# Designing a minibinder against Imm1

The site on Imm1, an immunity protein from Chitinophaga, poses a mixed chemical problem. Built mostly of strands, it sets aromatic and aliphatic side chains among charged ones. A binder has to cover the oily parts without leaving polar groups unpartnered. All structures and binding changes here are computed, and none has been measured.

Target sequence: MKLSVDSWIENRNYSNDKDIKESDEAVTALQTLNGKNVTQLIVGDINGFMLIGGGPELFVVTQVVGEDKVFFNLINPGCVSDEEEITLVTGGQAGGFPKKKCVPLALAEQALTYYVKHGDRSPSLKWEE

Starting 80-residue binder: MEFLIESVLFEKEGLNINVELREDDDGKLWAVIKIFKGGDAGMFVPPLSSIRIKIKDASLPDALVEKLSDIGIEAYKKKQ

Backbone model:
């Protein structure tokens, strides 16, 4: 399974890509996301991947299935508001994300760990298409 | 999954443009030009257009990025 992490200098990304075998490698990389020059992690293959953006405190987590065909977003279970947006930097670009899709590190780590081990969404977490 | 070597993100003609340099499993180099709506959050939405061009360049100097972005924009406009 391949792991890709961005590294921005102004508008240029010099990606750090490697093959991984253990979920600990992915979780260590996730902890480097700082919402500034390191803003996006991708893990997976051509059949599907998990995309995590933001940091250092809040993240958007998305499973992409197939060739960009279906998106499943991780939902923060403690959030009921659809009105409020949080600005996160993902892929080097600031964007507004619904607060319900902005999750803390612990939930992002749980989702990522399960994905590396099983190639799917954690069934103990809440996801929305 | 291809290796992403370098990418450049910029706005042109009201569009967000991501020019990627990728290496496939055979060591061949590709430019991928992705066009997004202005203000979109990059990889969290599907691109409006994505084209893939075989290249020999091992980096993305500004002149190459400009040329590639023009090719990508033209391809996008042709499909509308």
């Amino acid at each position: 399974m391949k792991l890709s992490v961005d590294s921005w200098i102004e508008n240029r990304n010099y990606s750090n890509d490697k093959d991984i075998k253990e979920s600990d490698e992915a979780v260590t990389a996730l902890q480097t996301l700082n919402g500034k020059n390191v803003t996006q992690l991708i893990v997976g293959d051509i059949n599907g991947f998990m995309l995590i953006g933001g940091g250092p405190e809040l993240f958007v987590v998305t499973q992409v299935v197939g060739e960009d065909k279906v998106f499943f977003n991780l939902i923060n279970p403690g959030c009921v508001s659809d009105e409020e947006e949080i600005t996160l930097v993902t892929g080097g670009q600031a964007g507004g994300f619904p607060k319900k899709k902005c999750v803390p590190l612990a939930l992002a780590e749980q989702a990522l760990t399960y994905y590396v081990k099983h190639g799917d969404r954690s069934p103990s977490l809440k996801w929305e298409e | 999954m291809e290796f992403l070597i370098e990418s450049v993100l910029f706005e042109k003609e009201g569009l967000n443009i991501n020019v990627e340099l990728r290496e496939d499993d055979d060591g061949k180099l590709w430019a991928v030009i992705k066009i997004f709506k202005g203000g979109d959050a990059g990889m969290f939405v599907p691109p409006l257009s994505s084209i893939r061009i075989k290249i020999k360049d091992a980096s993305l100097p500004d002149a190459l990025v400009e040329k590639l972005s023009d090719i990508g924009i033209e391809a996008y406009k042709k499909k509308q």

Each mutant is made from the reference, the best design so far, and compared with it. Edits are always in the binder.

Mutant 1. Glu6→Asp/Leu9→Lys/Gly39→Leu. Glu6 forms a salt bridge with target Arg12, Leu9 rests on target Trp8 and Gln93, and Gly39 grazes that glutamine. The computed call is that binding is sharply down. No reliable pose emerges, so the contacts cannot explain the loss.

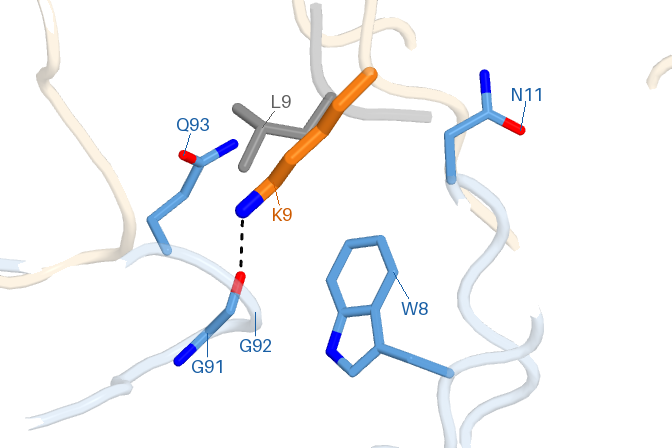
Leu9→Lys near target Trp8, Asn11 and Gln93, with the old side chain gray, the new one orange and target residues blue. These views use one predicted model apiece and draw its polar contacts as dashes; the text counts only contacts that most of the models share.

Mutant 2. Met1→Ser/Leu15→Phe/Ala41→Gly/Phe44→Ile. Met1 touches target Lys2 and Asp45, Leu15 has no steady partner, Ala41 meets target Phe97, and Phe44 covers a patch including target Leu51, Thr62 and Phe97. Grafting these onto the reference improves its predicted grip, making this the new reference. Ser1 hydrogen-bonds to target Lys2, Gly41 skims target residues 93–95, and Ile44 keeps Thr62 and Phe97. Smaller side chains may seat the binder's first helix better, though the contacts show no clear gain.

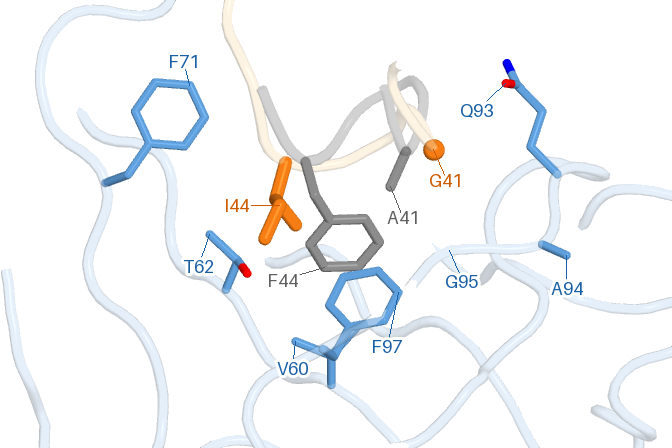
Phe44→Ile and Ala41→Gly near target Thr62, Gln93 and Phe97.

Mutant 3. Gly42→Glu/Pro46→Asn/Ser50→Ile. Gly42 brushes target Gln93, Pro46 leans on target Phe71, and Ser50 has no steady contact. Introduced into the binder, the edits give an improved predicted affinity and are carried forward. The pose shifts: Glu42 forms a salt bridge with target Lys101, Asn46 still meets Phe71, and binder Gly39 gains a backbone hydrogen bond to target Gly96. The charge pair plausibly helps anchor this arrangement.

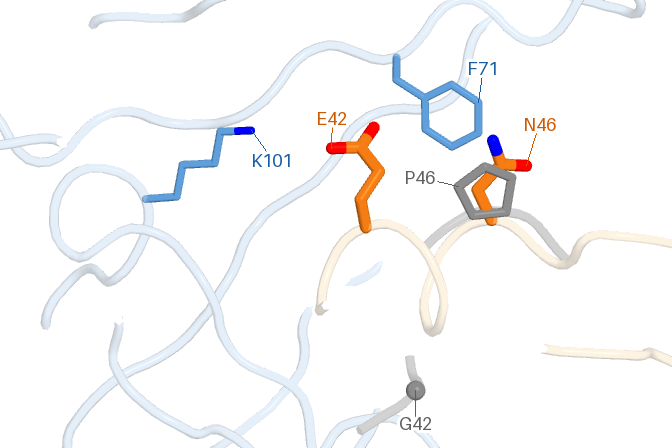
Gly42→Glu and Pro46→Asn with target Lys101 and Phe71, the old binder overlaid on the new pose.

Mutant 4. Gly41→Ser/Ile44→Phe/Asn46→Leu/Leu64→Val. Gly41 now bonds backbone to backbone with target Gly96, Ile44 sits on target Thr90 and Gln93, Asn46 touches target Phe71, and Leu64 has no steady partner. My read of the prediction is probably a large loss in affinity. No credible complex forms. Phenylalanine fitted at 44 in the starting design, but may be too bulky for the shifted helix.

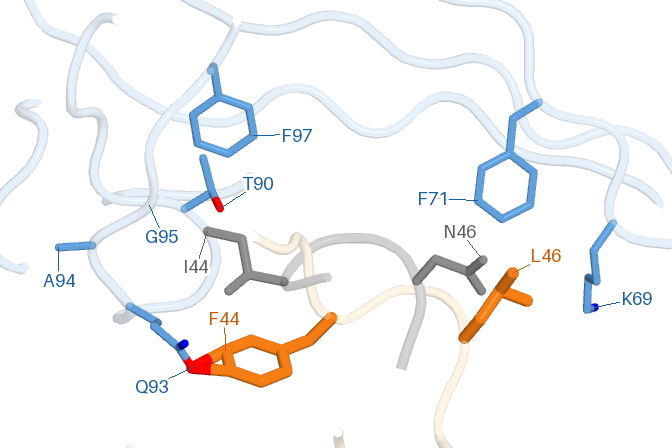
Ile44→Phe and Asn46→Leu near target Phe71, Thr90 and Phe97.

Mutant 5. Glu2→Tyr/Ser7→Ala/Val65→Asn. Glu2's backbone bonds to target Lys2, Ser7 holds target Asn13 through both backbone and side chain, and Val65 grazes target Arg12. This mutant's predicted affinity decreases. Ala7 keeps only the backbone link, and Tyr2 drops the Lys2 bond. Either missing hydrogen bond could account for the decline.

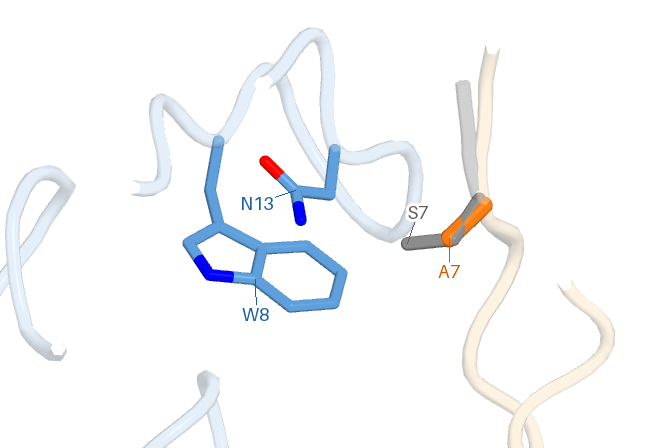
Ser7→Ala beside target Trp8 and Asn13.

Mutant 6. Leu9→Ile/Asn18→Ala/Glu42→Asp. Leu9 nestles against target Trp8, Gly92 and Gln93 and pairs its backbone with target Asn11. Asn18 brushes Trp8, and Glu42 pairs with target Lys101. The mutant is expected to bind far less tightly than the reference. The pose moves, and all three positions lose steady contact. Isoleucine's early branch may fit poorly, and aspartate may be too short for the lysine.

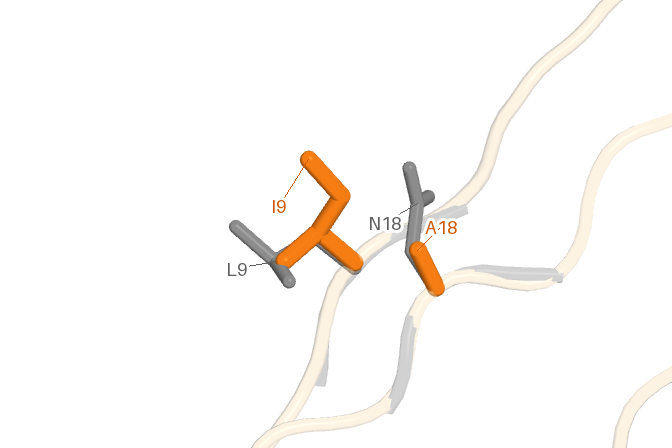
Leu9→Ile and Asn18→Ala, the old binder overlaid on the new pose, with no target residue near enough to draw.

Mutant 7. Ser1→Gln/Leu9→Lys/Ile44→Phe. Ser1 bonds to target Lys2, Leu9 lies on target Trp8, and Ile44 meets target Thr90 and Gln93. Here the predicted call is that binding is far down. The binder docks differently, with Lys9 unengaged and Phe44 over by target Asp45, Ile46 and Phe49. Altering both hydrophobic anchors may undermine the earlier pose.

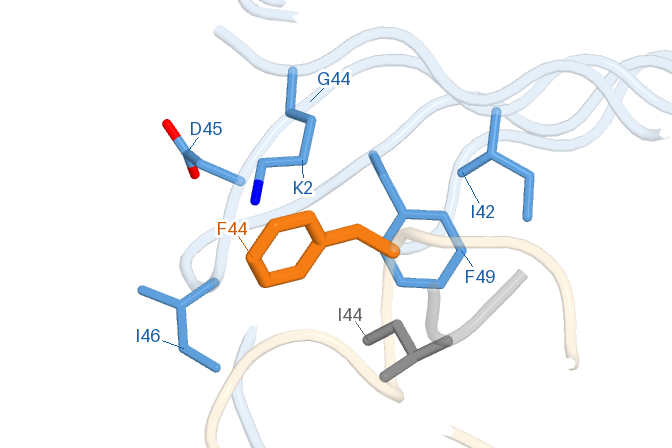
Ile44→Phe near target Lys2, Asp45, Ile46 and Phe49, the old binder overlaid on the new pose.

Mutant 8. Phe3→Arg/Glu6→Trp/Asn46→Tyr. Phe3 touches target Lys2 and Asp17, Glu6 engages target Arg12 and Tyr14, and Asn46 meets target Phe71. Adding these edits greatly loosens the modelled grip, leaving no dependable pose. Tryptophan cannot make Glu6's salt bridge, which is one possible cause.

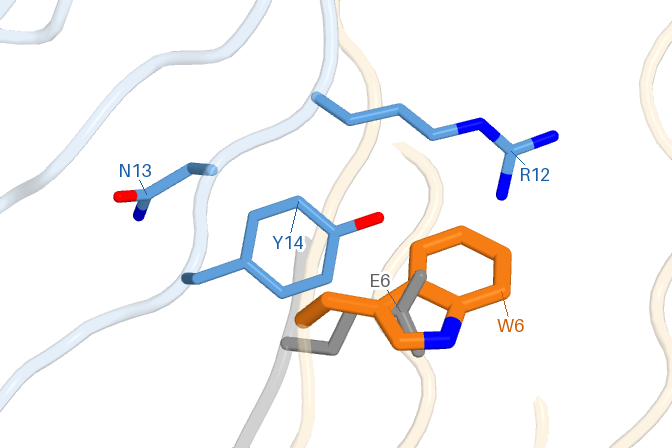
Glu6→Trp beside target Arg12, Asn13 and Tyr14.

Mutant 9. Glu6→Arg/Phe10→Asn/Asn18→Ala/Gly39→Arg. Glu6 pairs with target Arg12, Phe10 and Asn18 graze target Asn11 and Trp8 respectively, and Gly39 bonds to target Gly96. Together the edits leave predicted affinity badly compromised, and the docking is unresolved. Arg6 would face a like charge, while Arg39 may crowd a close backbone approach.

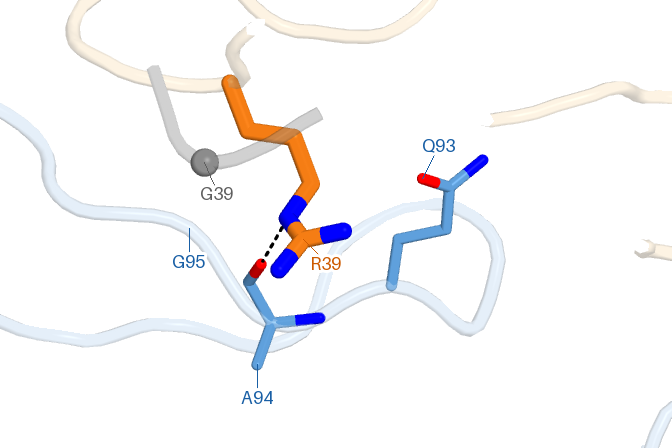
Gly39→Arg near target Gln93, Ala94 and Gly95.

Mutant 10. Ser7→Ala/Ile44→Tyr/Leu60→Gln. Ser7 bonds to target Asn13, Ile44 rests on target Thr90 and Gln93, and Leu60's backbone bonds to target Arg12. I read the prediction as a probable steep loss in affinity. There is no trustworthy pose to inspect, but another ring at 44 fits the suspicion of crowding.

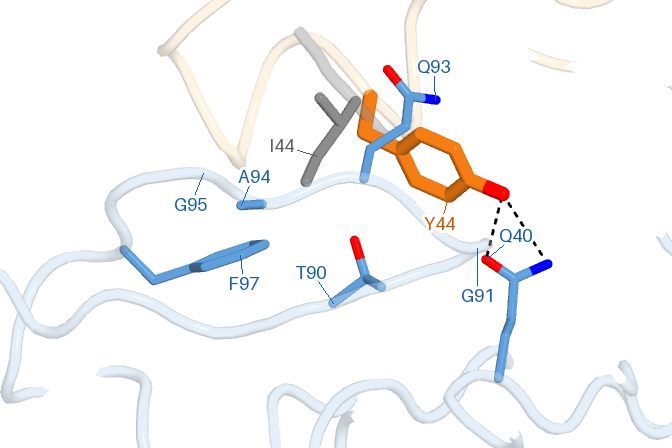
Ile44→Tyr near target Thr90, Gln93 and Phe97.

Mutant 11. Phe3→Arg/Val45→Leu/Ile73→Leu. Phe3 lies against target Lys2 and Asp17, Val45 only just reaches target Leu51, Phe71 and Phe97, and Ile73 has no steady contact. Computed affinity increases, and this becomes the reference. Leu45 settles among target Phe49, Leu51, Thr62, Val64 and Phe71, and binder Glu42 adds packing on target Phe97 and Pro98. Arg3 and Leu73 contribute little or no contact, so leucine's longer reach into the hydrophobic patch is the likeliest reason.

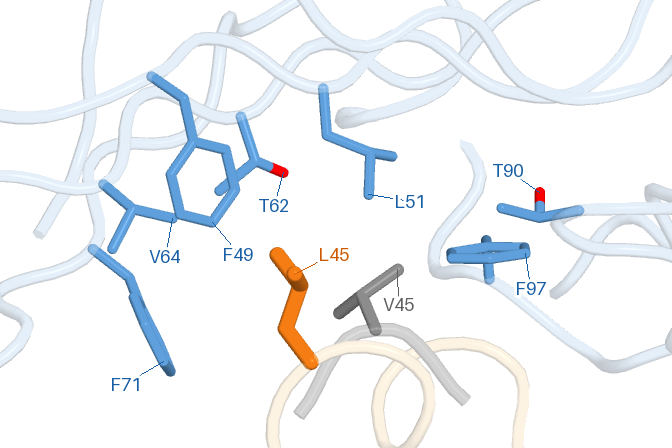
Val45→Leu among target Phe49, Leu51, Thr62, Val64 and Phe71.

Mutant 12. Leu9→Arg/Phe10→Leu/Phe36→Ile/Asp40→Asn. Leu9 and Phe36 both press on target Gln93, Phe10 grazes target Asn11, and Asp40 skims target Gly95 and Gly96. By prediction, this mutant should bind much less tightly. Arg9 bonds to the backbone of target Glu10 and Gly92 but leaves Gln93. Ile36 hardly reaches Gln93, and binder Asn16 loses its hydrogen bond to it. The new polar bonds apparently cannot repay those losses.

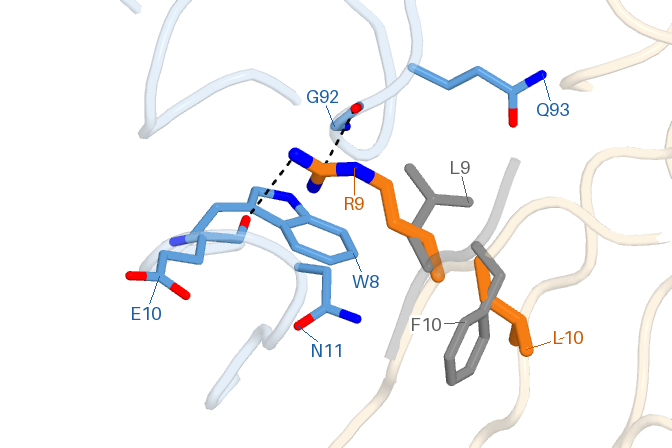
Leu9→Arg and Phe10→Leu near target Trp8, Glu10, Asn11 and Gly92.

Mutant 13. Leu4→Trp/Val8→Glu/Leu9→Lys. Leu4 touches target Ser15, Val8 lies on target Asn11 and Arg12, and Leu9 spans target Trp8, Gly92 and Gln93. The modelled call is that binding is steeply down. Glu8 gains a salt bridge with Arg12, but Trp4 disengages, Lys9 gives up Gln93, and binder Ser7 loses its side-chain bond to target Asn13. Charges that shed water to bind may cost more than they return here.

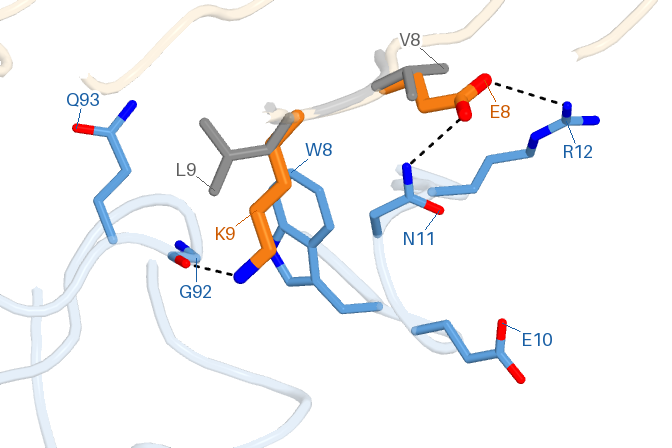
Leu9→Lys and Val8→Glu near target Trp8, Asn11, Arg12 and Gly92.

Mutant 14. Ser7→Tyr/Phe36→Gln/Glu42→Gln/Leu60→Asp. The old residues engage target Asn13, Gln93, Lys101 and Arg12, respectively. Grafted onto the reference, the edits loosen its predicted grip. Tyr7 packs against target Trp8 and Gln36 hydrogen-bonds to Gln93, but neutral Gln42 loses the salt bridge and Asp60 disengages. Those losses, with Ser7's missing hydroxyl bond, probably outweigh the gains.

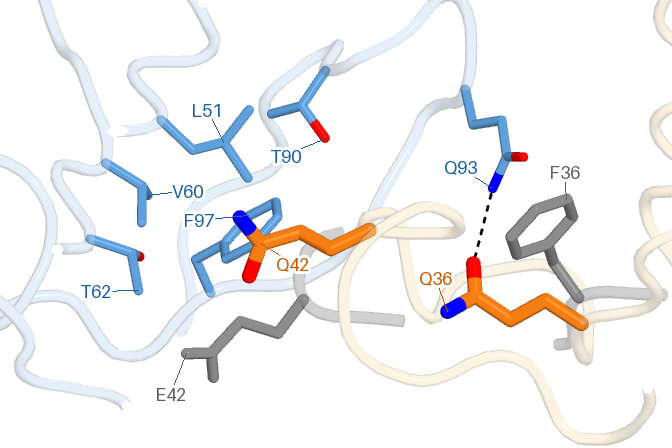
Glu42→Gln and Phe36→Gln near target Gln93 and Phe97, the old binder overlaid on the new pose.

Mutant 15. Gly41→Pro/Glu42→Gly/Leu45→Val. Gly41 bonds to target Gly96, Glu42 engages target Phe97, Pro98 and Lys101, and Leu45 fills the hydrophobic patch. The resulting affinity is predicted to be severely compromised. Proline has no backbone NH to donate, and the Gly96 bond vanishes. Gly42 loses the salt bridge, and Val45 retains only target Leu51 and Phe71. The helix seems weakened at every edited position.

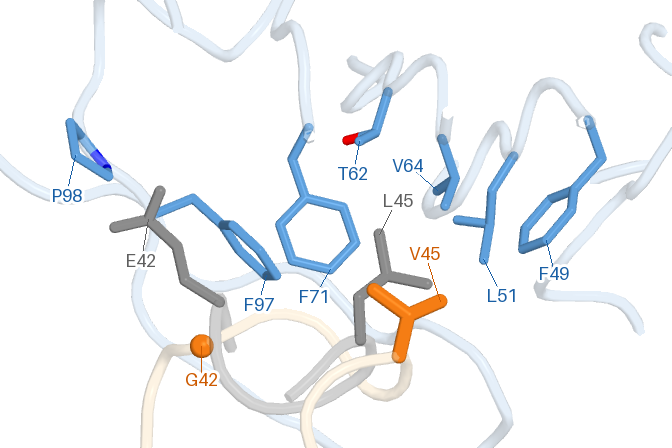
Leu45→Val and Glu42→Gly near target Leu51, Phe71, Phe97 and Pro98.

Mutant 16. Glu6→Phe/Asp40→Asn/Leu45→Ile. Glu6 bonds to target Arg12 and Tyr14, Asp40 skims target Gly95 and Gly96, and Leu45 occupies the patch. My reading of the model is probably a major loss in affinity. Phe6 stays against Tyr14 but forfeits both polar bonds. Ile45, like valine, reaches only target Leu51 and Phe71, suggesting that shape matters as well as hydrophobicity.

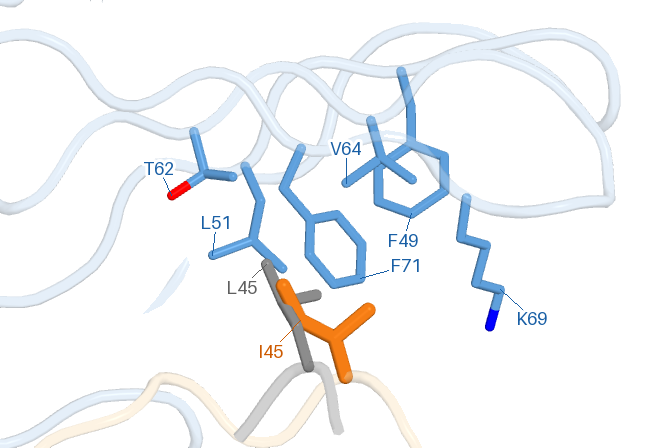
Leu45→Ile near target Phe49, Leu51, Val64 and Phe71.

Mutant 17. Glu42→Asp/Leu45→Lys/Asp62→Asn. Glu42 and Asp62 form salt bridges with target Lys101 and Arg12 respectively, and Leu45 sits in the patch. Predicted affinity decreases sharply. Asp42 misses the lysine, Asn62 keeps just a hydrogen bond to Arg12, and Lys45 finds no steady contact. Lost charge pairs and an amine facing an oily surface probably compound each other.

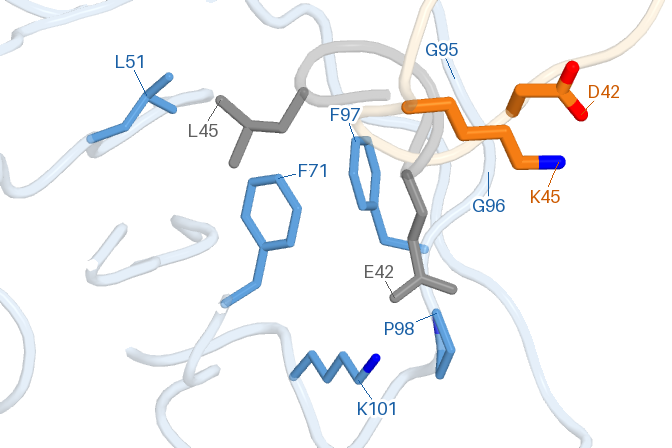
Leu45→Lys and Glu42→Asp near target Leu51, Phe71, Phe97 and Lys101.

The best design is mutant 11, which includes the edits of mutants 2 and 3. It has a confidently modelled interface and is predicted to bind far better than the start.

Final sequence: SERLIESVLFEKEGFNINVELREDDDGKLWAVIKIFKGGDGEMILNPLSIIRIKIKDASLPDALVEKLSDIGLEAYKKKQ

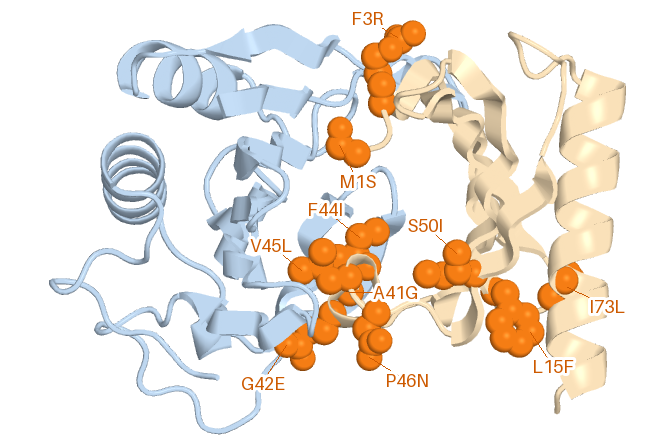
The final complex, with the target pale blue, the binder pale orange and side chains that differ from the start as orange spheres.

## What Imm1 wants

Since edits always come in groups, each preference is an inference. The predictions favor a binder strand paired with target Asn11, Asn13 and Ser15. Along it, they favor leucine at 9 against target Trp8 and Gln93, a small hydroxyl at 7 for Asn13, and glutamate at 6, which joins binder Asp62 in pairing with target Arg12. Binder Asn16 and Phe36 help hold Gln93.

In and just before the first helix, they favor glycines at 39 and 41 close to target Gly96, a full-length glutamate at 42 for target Lys101, and isoleucine at 44 against target Thr90. Leucine at 45 suits the patch formed by target Phe49, Leu51, Thr62, Val64 and Phe71.

They disfavor positive charges or early branching at 9 and 45, shortened or neutralized acids at 6 and 42, and, in this pose, aromatic rings at 44.